A lysine in a surface loop sits at the centre of this site on MraZ, a transcriptional regulator from Halalkalibacterium halodurans. The binder is an antibody Fv. All structures and binding outcomes here are computed predictions, not measurements.

Target sequence: MFMGEYRHNVDEKGRMIIPAKFREELGETFVVTRGLDRCLFVYPQVEWKKLEESLKNLPFTKKDARAFTRFFFSGATECELDKQGRVNIASPLREFAQLKKECVVIGVSNRVEIWSKELWEEYFAESEESFSEIAENIVDFDL

Starting design: VH: EVQLQESGAELMKPGASVKISCKATGYTKPRKHMEWIKQRPGHSLEWIGEIQTNTGDEYYNEKVKGKVTFTADASSNTAYMQLSSLTSEDSAVYYCARYTFFSTYWGQGTTLTVSS VL: DIELTQSPATLSVTPGDSVSLSCRASQSIEEYFHWYQQKSHESPRLLIKYADKLASGIPSRFSGSGSGTDFTLSINSVETEDFGVYFCQQLYDDETTFGGGTKLDIK

Predicted complex (target, then binder):
């Protein structure tokens, strides 16, 4: 279970520290891919396999299902942590998420997300404004 | 399981060159680096440098610049270290190693003896 | 370069004794610090990772402590298989360095 928000920089070689709290659950290898927003999704192998199984059930004949699968899997890279707990983020993924220097790393239950600081702040400010409406639109959700 | 297998012991003359290999096995899909460590008899361990086997990027200890060259063959998951212009100071055991946050692997060592 | 200074250079003990080995860094390296054991004609064996975490398969009589600049390896009730040379390593820099070693001898 991933929770919390952490701030780390990506260096000139594309390496970024993964918060210590997240390292054990991510494990020896994990997957980094494009997020549904301009961010990166990071999955432990167990969670990646669950996602892969769910995607097999999408109707292959539907255009949107094929587009989603191509988007998600074509960007996916298997990664490991180096001796200092850093992940090397490939250049295409850094460009997609606009990772330049300051990043925000968040835990979102079954995955970790990596955002540029600027894009996270924009997203968070916008989400705060509409959070009540978002919560009201979620079926079968009680606080 | 991950294992690092180095090439066998070498007996060389001064002025020659030698190439030591380190083959990694037990990976399913490596995005990997390889580090090289020197140990003279009765001395501590000395970092020589590293290579990123997927990109070919090389990093050397300043003390060995011009002496050592790293190469790699990603398809066979093998890294190489070449030492040139050998002297008796190059007589040592040479280890390859991999460090990740969770795991540390060392080769068995390659003994290099340089004598006239 | 970050220098690591190990002390003592040699330590003579009787099996059953408890001992401590010291390693000091020339600057703070936080917890990016390992302890190794090396026996004659073998590659180094990882004992303690990240200052205080026991490596897989290592007996619990080994423990590590410290952070920053001063690090200690403790062996509780030394056994005959524990004799050999012990090295410390910093991993704070990309260019890793090692201490000079401490030889643990039977008295």
């Amino acid at each position: 279970m991933f929770m919390g928000e952490y701030r780390h920089n990506v260096d000139e070689k594309g390496r970024m520290i993964i918060p210590a709290k997240f390292r054990e659950e991510l494990g020896e290898t994990f997957v980094v891919t494009r997020g549904l927003d301009r961010c990166l999704f990071v999955y432990p192998q167990v969670e990646w396999k669950k996602l892969e199984e769910s995607l097999k059930n999408l109707p292959f004949t539907k255009k949107d299902a094929r587009a989603f699968t191509r988007f998600f899997f074509s960007g996916a890279t298997e990664c490991e942590l180096d001796k200092q707990g850093r992940v090397n983020i490939a250049s295409p993924l850094r460009e997609f998420a606009q990772l330049k220097k300051e990043c925000v790393v968040i835990g979102v239950s079954n995955r970790v997300e990596i955002w540029s600081k600027e894009l996270w702040e924009e997203y968070f400010a916008e989400s705060e404004e509409s959070f009540s409406e978002i919560a009201e639109n979620i079926v079968d959700f009680d606080l | 399981e991950v294992q690092l297998q180095e090439s066998g012991a070498e007996l060389m003359k001064p002025g020659a060159s030698v190439k030591i290999s380190c083959k990694a096995t037990g990976y399913t899909k490596p995005r990997k680096h390889m580090e090289w460590i020197k140990q003279r008899p009765g001395h501590s361990l000395e970092w020589i440098g590293e290579i990123q086997t997927n990109t070919g990027d090389e990093y050397y200890n300043e003390k060995v610049k011009g002496k050592v060259t790293f190469t790699a063959d990603a398809s066979s998951n093998t890294a190489y270290m070449q030492l040139s212009s050998l002297t008796s100071e190059d007589s040592a055991v040479y280890y390859c190693a991999r460090y990740t946050f969770f795991s540390t692997y060392w080769g068995q060592g390659t003994t290099l003896t340089v004598s006239s | 370069d970050i220098e690591l200074t190990q002390s003592p250079a040699t330590l003579s003990v009787t099996p059953g004794d408890s001992v401590s080995l010291s390693c000091r860094a020339s600057q703070s390296i936080e917890e990016y610090f390992h302890w190794y054991q090396q026996k004659s004609h073998e590659s180094p064996r990882l004992l303690i990772k990240y200052a205080d975490k026991l490596a897989s398969g290592i007996p619990s009589r080994f423990s590590g402590s410290g952070s920053g600049t001063d690090f200690t390896l403790s062996i509780n009730s030394v056994e005959t298989e524990d004799f050999g040379v012990y090295f410390c390593q910093q991993l704070y820099d990309d260019e890793t360095t090692f201490g000079g070693g401490t030889k643990l001898d039977i008295k």

Numbering runs sequentially along each chain rather than by an antibody scheme. Binder residues are labelled heavy or light, and all others belong to the target.

The lysine is K83, in the loop running from E80 to G85. At the start it forms a salt bridge with heavy E35 and lies against heavy Y99, light Y50 and light L91. Each variant is compared with the parent sequence, meaning the best design so far, which changes only when a variant improves on it.

## Light D93I

Q: Is the light D93I variant predicted to bind more tightly than the parent sequence?

A: Yes, more tightly, and it becomes the parent sequence. In CDR-L3, the aspartate only grazes K83 and Q84, whereas the isoleucine's backbone hydrogen bonds to Q84. Since the bond uses the main chain, the new side chain may help indirectly, by changing how the loop sits.

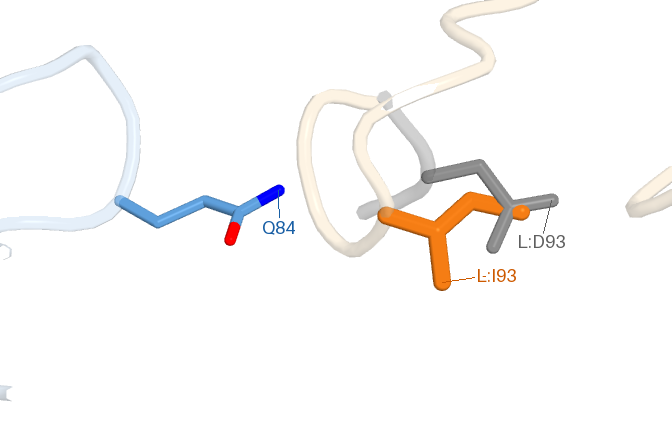
Light D93I near Q84, with the old side chain in gray, the new one in orange and target residues in blue. Only one of the repeated predictions is pictured each time, with dashes for its possible hydrogen bonds; the text follows the consensus of the predictions, so the two can differ.

## Heavy T100S

Q: Does heavy T100S improve the modelled fit at the interface?

A: No, predicted binding worsens. Threonine in CDR-H3 makes only faint contact with E80 through K83. Serine does much the same and also brushes E28, while heavy K29 gains contact with E78. The contacts do not explain the decline.

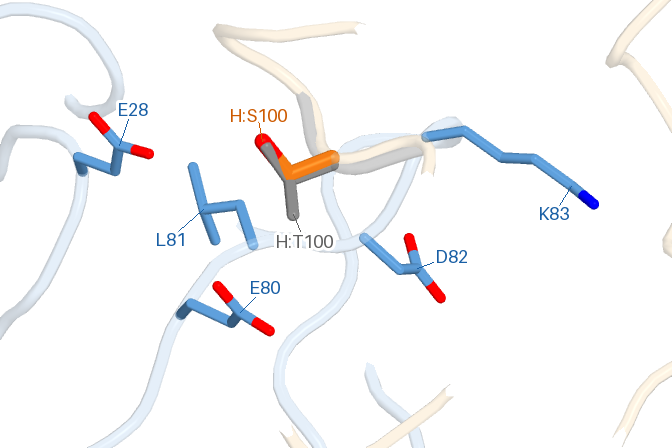
Heavy T100S with target E28 and E80 through K83.

## Heavy F101W and light D94L

Q: Would heavy F101W with light D94L be expected to strengthen the binder's grip?

A: No, the predicted grip weakens. In CDR-H3, tryptophan keeps the phenylalanine's packing against R23, L81 and G85 and its backbone hydrogen bonds with L81 and D82, and it also reaches Q84. In CDR-L3, leucine loses the aspartate's salt bridges with R15 and R86 and its backbone bond to K83.

A salt bridge from heavy R31 to E80 also goes, as does heavy F102's contact with R23. The missing charge pairs are a plausible cause, but this variant cannot separate the two mutations.

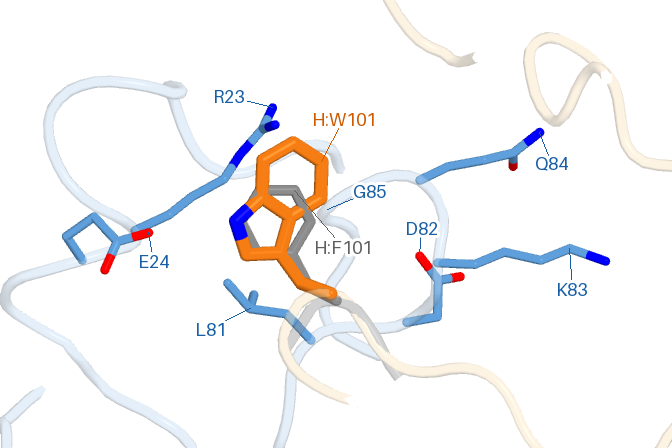
Heavy F101W with target R23, E24 and L81 through G85.

## Heavy T100N

Q: Is the heavy T100N variant computed to bind more tightly than the parent sequence?

A: No, less tightly. Asparagine adds a hydrogen bond to E80, but heavy R31 loses its salt bridge to that same glutamate. Since serine also fares worse here, threonine's branched side chain may help shape CDR-H3 despite its slight contact with the target.

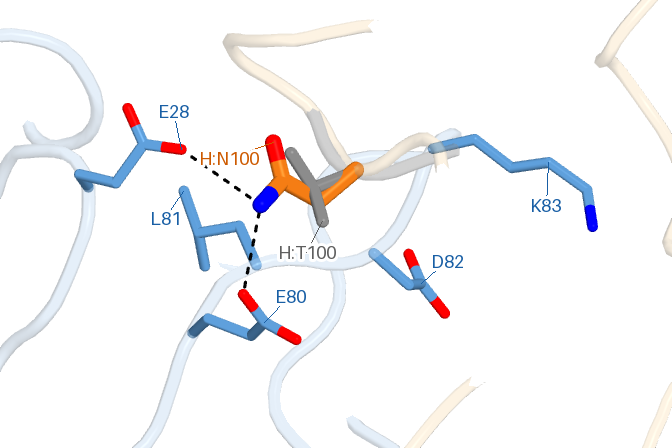
Heavy T100N with target E28 and E80 through K83.

## Heavy F101Y

Q: Does heavy F101Y improve predicted complementarity with the target?

A: Yes, modelled binding improves, and the mutation carries forward. Like phenylalanine, tyrosine rests against R23, L81 and G85 and pairs its backbone with L81 and D82. Its hydroxyl may suit the polar surroundings of R23, though the unchanged contacts do not establish a reason.

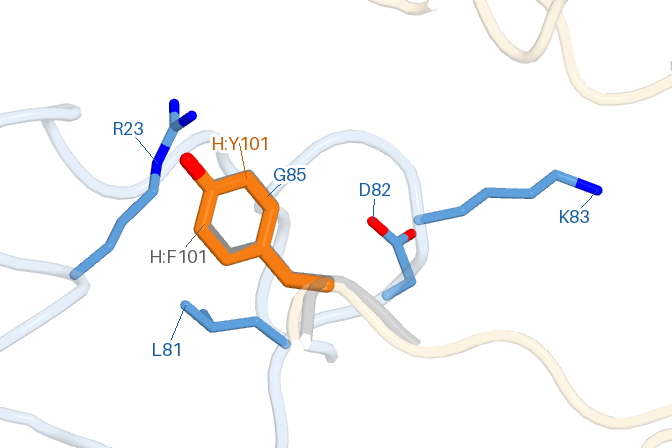
Heavy F101Y with target R23, L81, D82, K83 and G85.

## Light Y32R

Q: Would light Y32R strengthen the modelled hold on the target?

A: No, the modelled hold weakens. The CDR-L1 tyrosine lies against Q84. Arginine hydrogen bonds to the Q84 backbone instead, but brings a positive charge close to R23.

Heavy Y101 also loses contact with G85, heavy F102 with R23, and light L91 loses its backbone bond to Q84. Losing the ring's packing probably hurts, and repulsion may add to the cost.

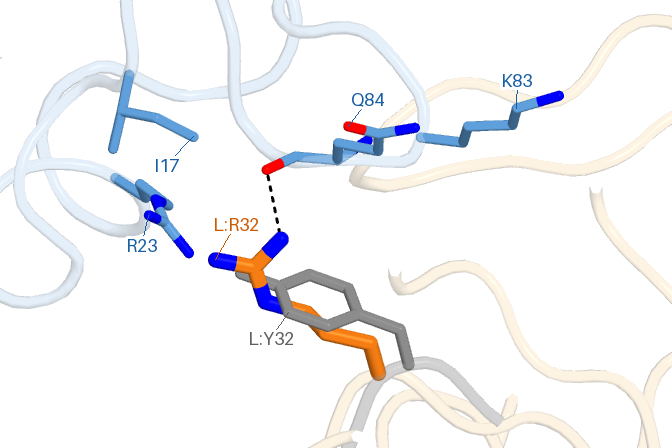
Light Y32R with target I17, R23, K83 and Q84.

## Light L91I

Q: Is the light L91I variant predicted to bind more tightly than the parent sequence?

A: No, about as tightly, so leucine stays. Either residue in this CDR-L3 position sits against K83 and makes a backbone hydrogen bond to Q84. Light D94 loses its backbone bond to K83, with little apparent cost. Both hydrocarbon shapes seem able to flank the lysine.

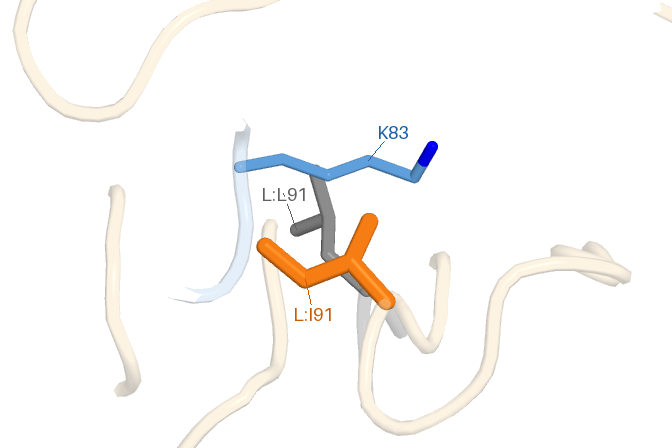
Light L91I beside target K83.

## Heavy Y99I and light T96D

Q: Do heavy Y99I and light T96D together improve the computed fit?

A: Yes, predicted binding improves, and both enter the parent sequence. Isoleucine in CDR-H3 preserves the tyrosine's packing against K83. In CDR-L3, threonine scarcely reaches that lysine, whereas aspartate forms a salt bridge with it. Light D94's backbone bond to K83 is lost.

Acidic partners from both chains are a chemically sensible setting for a lysine, but neither mutation is tested alone, so the gain belongs to the pair.

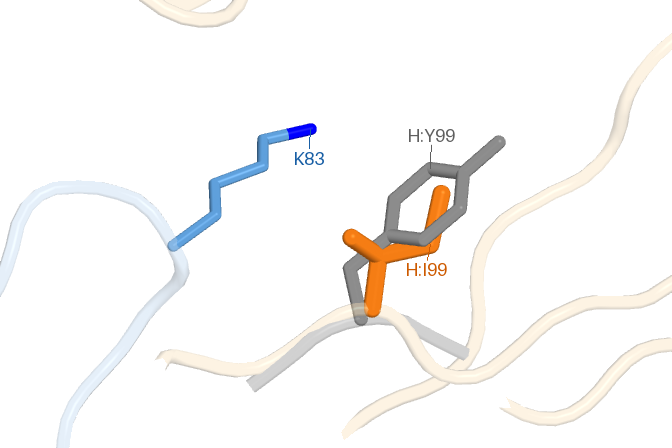
Heavy Y99I beside target K83.

## Light D94Y

Q: Would light D94Y be expected to strengthen the grip?

A: No, the predicted grip weakens. The aspartate now forms salt bridges with K13, R15 and R86, while tyrosine merely skims K83 and Q84. This mutation stands alone and agrees with the earlier variant containing leucine here, suggesting that the basic patch needs a negative partner.

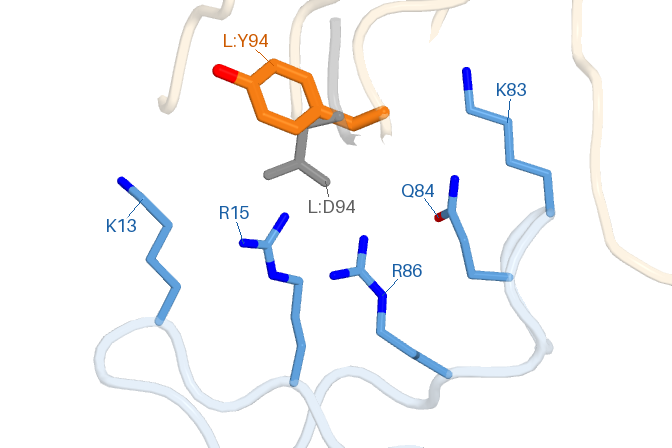
Light D94Y with target K13, R15, K83, Q84 and R86.

## Heavy Y59I and heavy Y101D

Q: Is the variant with heavy Y59I and heavy Y101D modelled to bind more tightly than the parent sequence?

A: No, less tightly. In CDR-H2, isoleucine gives up most of the tyrosine's contact with K13. In CDR-H3, aspartate forms a salt bridge with R23 while keeping the backbone bonds and the packing against L81 and G85.

Heavy Q52 gains a hydrogen bond to K13, and heavy T53 and heavy T55 meet D82 and R15, respectively. However, heavy F102 loses R23 and E24, and heavy S103 loses its bond to E28. The lost packing may outweigh the gains, though neither mutation can be singled out.

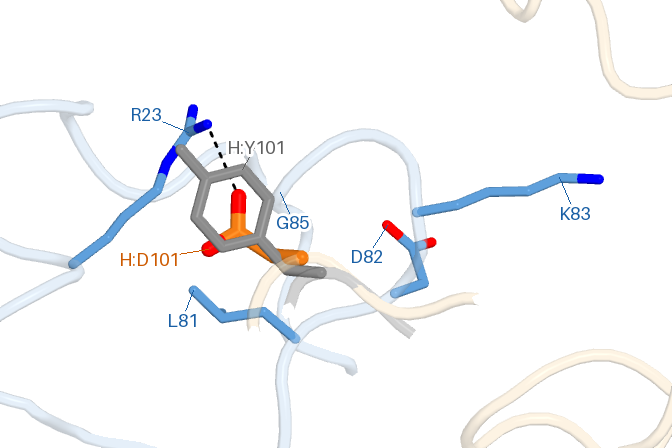
Heavy Y101D with target R23, L81, D82, K83 and G85.

## Heavy F102H

Q: Does heavy F102H improve complementarity in the model?

A: No, predicted binding is essentially unchanged, and phenylalanine stays. Its ring in CDR-H3 covers R23, E24, G27 and E28, where a helix gives way to a loop. Histidine trades the R23 packing for hydrogen bonds to the backbone of R23 and G27, and keeps the rest. The exchange appears roughly even.

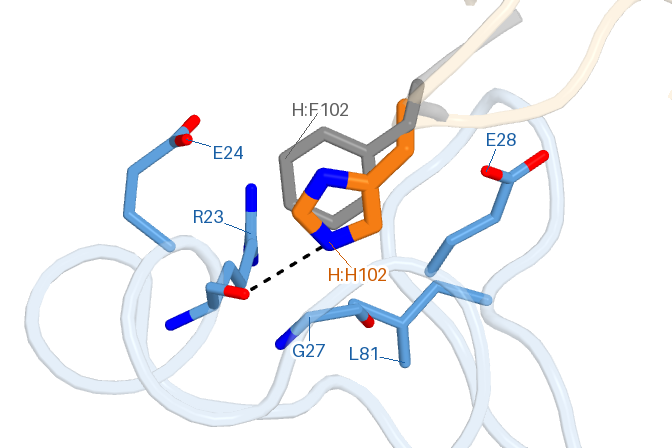
Heavy F102H with target R23, E24, G27, E28 and L81.

## Heavy S103R

Q: Would heavy S103R strengthen the computed grip?

A: No, predicted binding stays roughly where it was, and serine is retained. Serine in CDR-H3 hydrogen bonds to E28, while arginine lies along it and forms a salt bridge. The cost of ordering a long side chain and stripping its water may cancel the attraction.

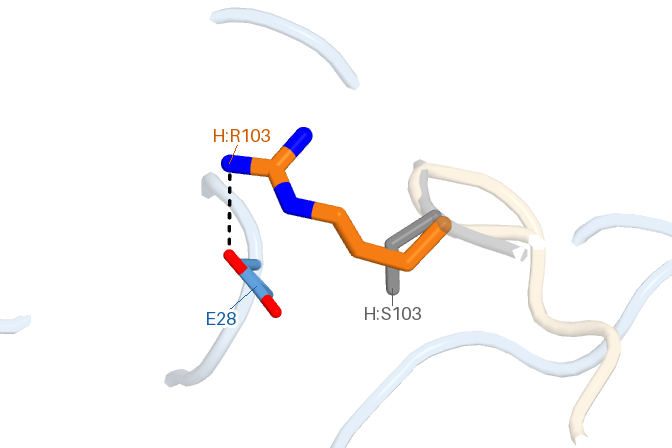
Heavy S103R beside target E28.

## Light I93R

Q: Is the light I93R variant expected to bind more tightly than the parent sequence?

A: No, about as tightly, so isoleucine remains. Both residues make the backbone hydrogen bond to Q84. That such different side chains fare alike suggests the earlier gain comes from removing aspartate, rather than from hydrophobic contact.

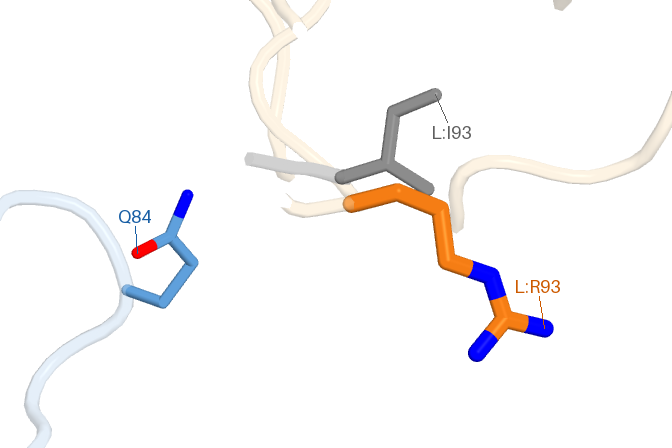
Light I93R near target Q84.

## Light Y32E

Q: Does light Y32E improve the predicted fit with the target?

A: No, modelled binding worsens. Glutamate loses the tyrosine's packing against Q84 and makes only marginal contact there and with K83. Both charges fare worse at this position, which points to loss of the ring as the shared cause.

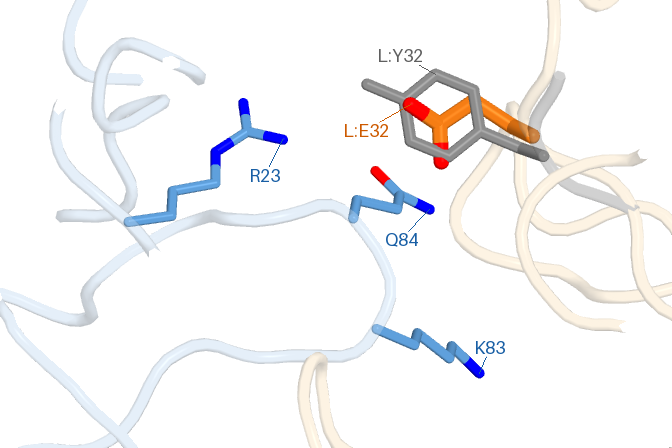
Light Y32E with target R23, K83 and Q84.

## What the target wants

The best design carries heavy Y99I, heavy F101Y, light D93I and light T96D. It is predicted to bind far better than the start, and its interface is modelled with confidence.

Final design: VH: EVQLQESGAELMKPGASVKISCKATGYTKPRKHMEWIKQRPGHSLEWIGEIQTNTGDEYYNEKVKGKVTFTADASSNTAYMQLSSLTSEDSAVYYCARITYFSTYWGQGTTLTVSS VL: DIELTQSPATLSVTPGDSVSLSCRASQSIEEYFHWYQQKSHESPRLLIKYADKLASGIPSRFSGSGSGTDFTLSINSVETEDFGVYFCQQLYIDEDTFGGGTKLDIK

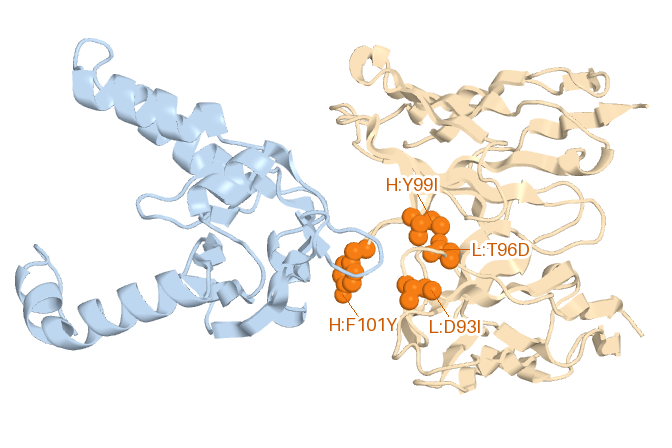
The final complex, with the target in pale blue, the binder in pale orange and side chains that differ from the start as orange spheres.

The predictions favor surrounding K83 with acids at heavy E35 and light D96 and with hydrocarbon at heavy I99 and light L91, where isoleucine also serves. They favor an acid at light D94 facing K13, R15 and R86. The final model also pairs heavy K29 with E78 and heavy R98 with E80, though neither position is varied.

Tyrosine is preferred at heavy 101, against R23, L81 and G85, and at light 32, against Q84. Heavy 102 accepts phenylalanine or histidine, heavy 103 serine or arginine, and light 93 isoleucine or arginine.

The predictions disfavor aspartate at light 93, losing the acid at light 94, replacing the ring at light 32 with a charge, and exchanging heavy T100 for serine or asparagine. A new hydrogen bond or salt bridge does not by itself ensure better predicted binding, especially when neighboring contacts are lost.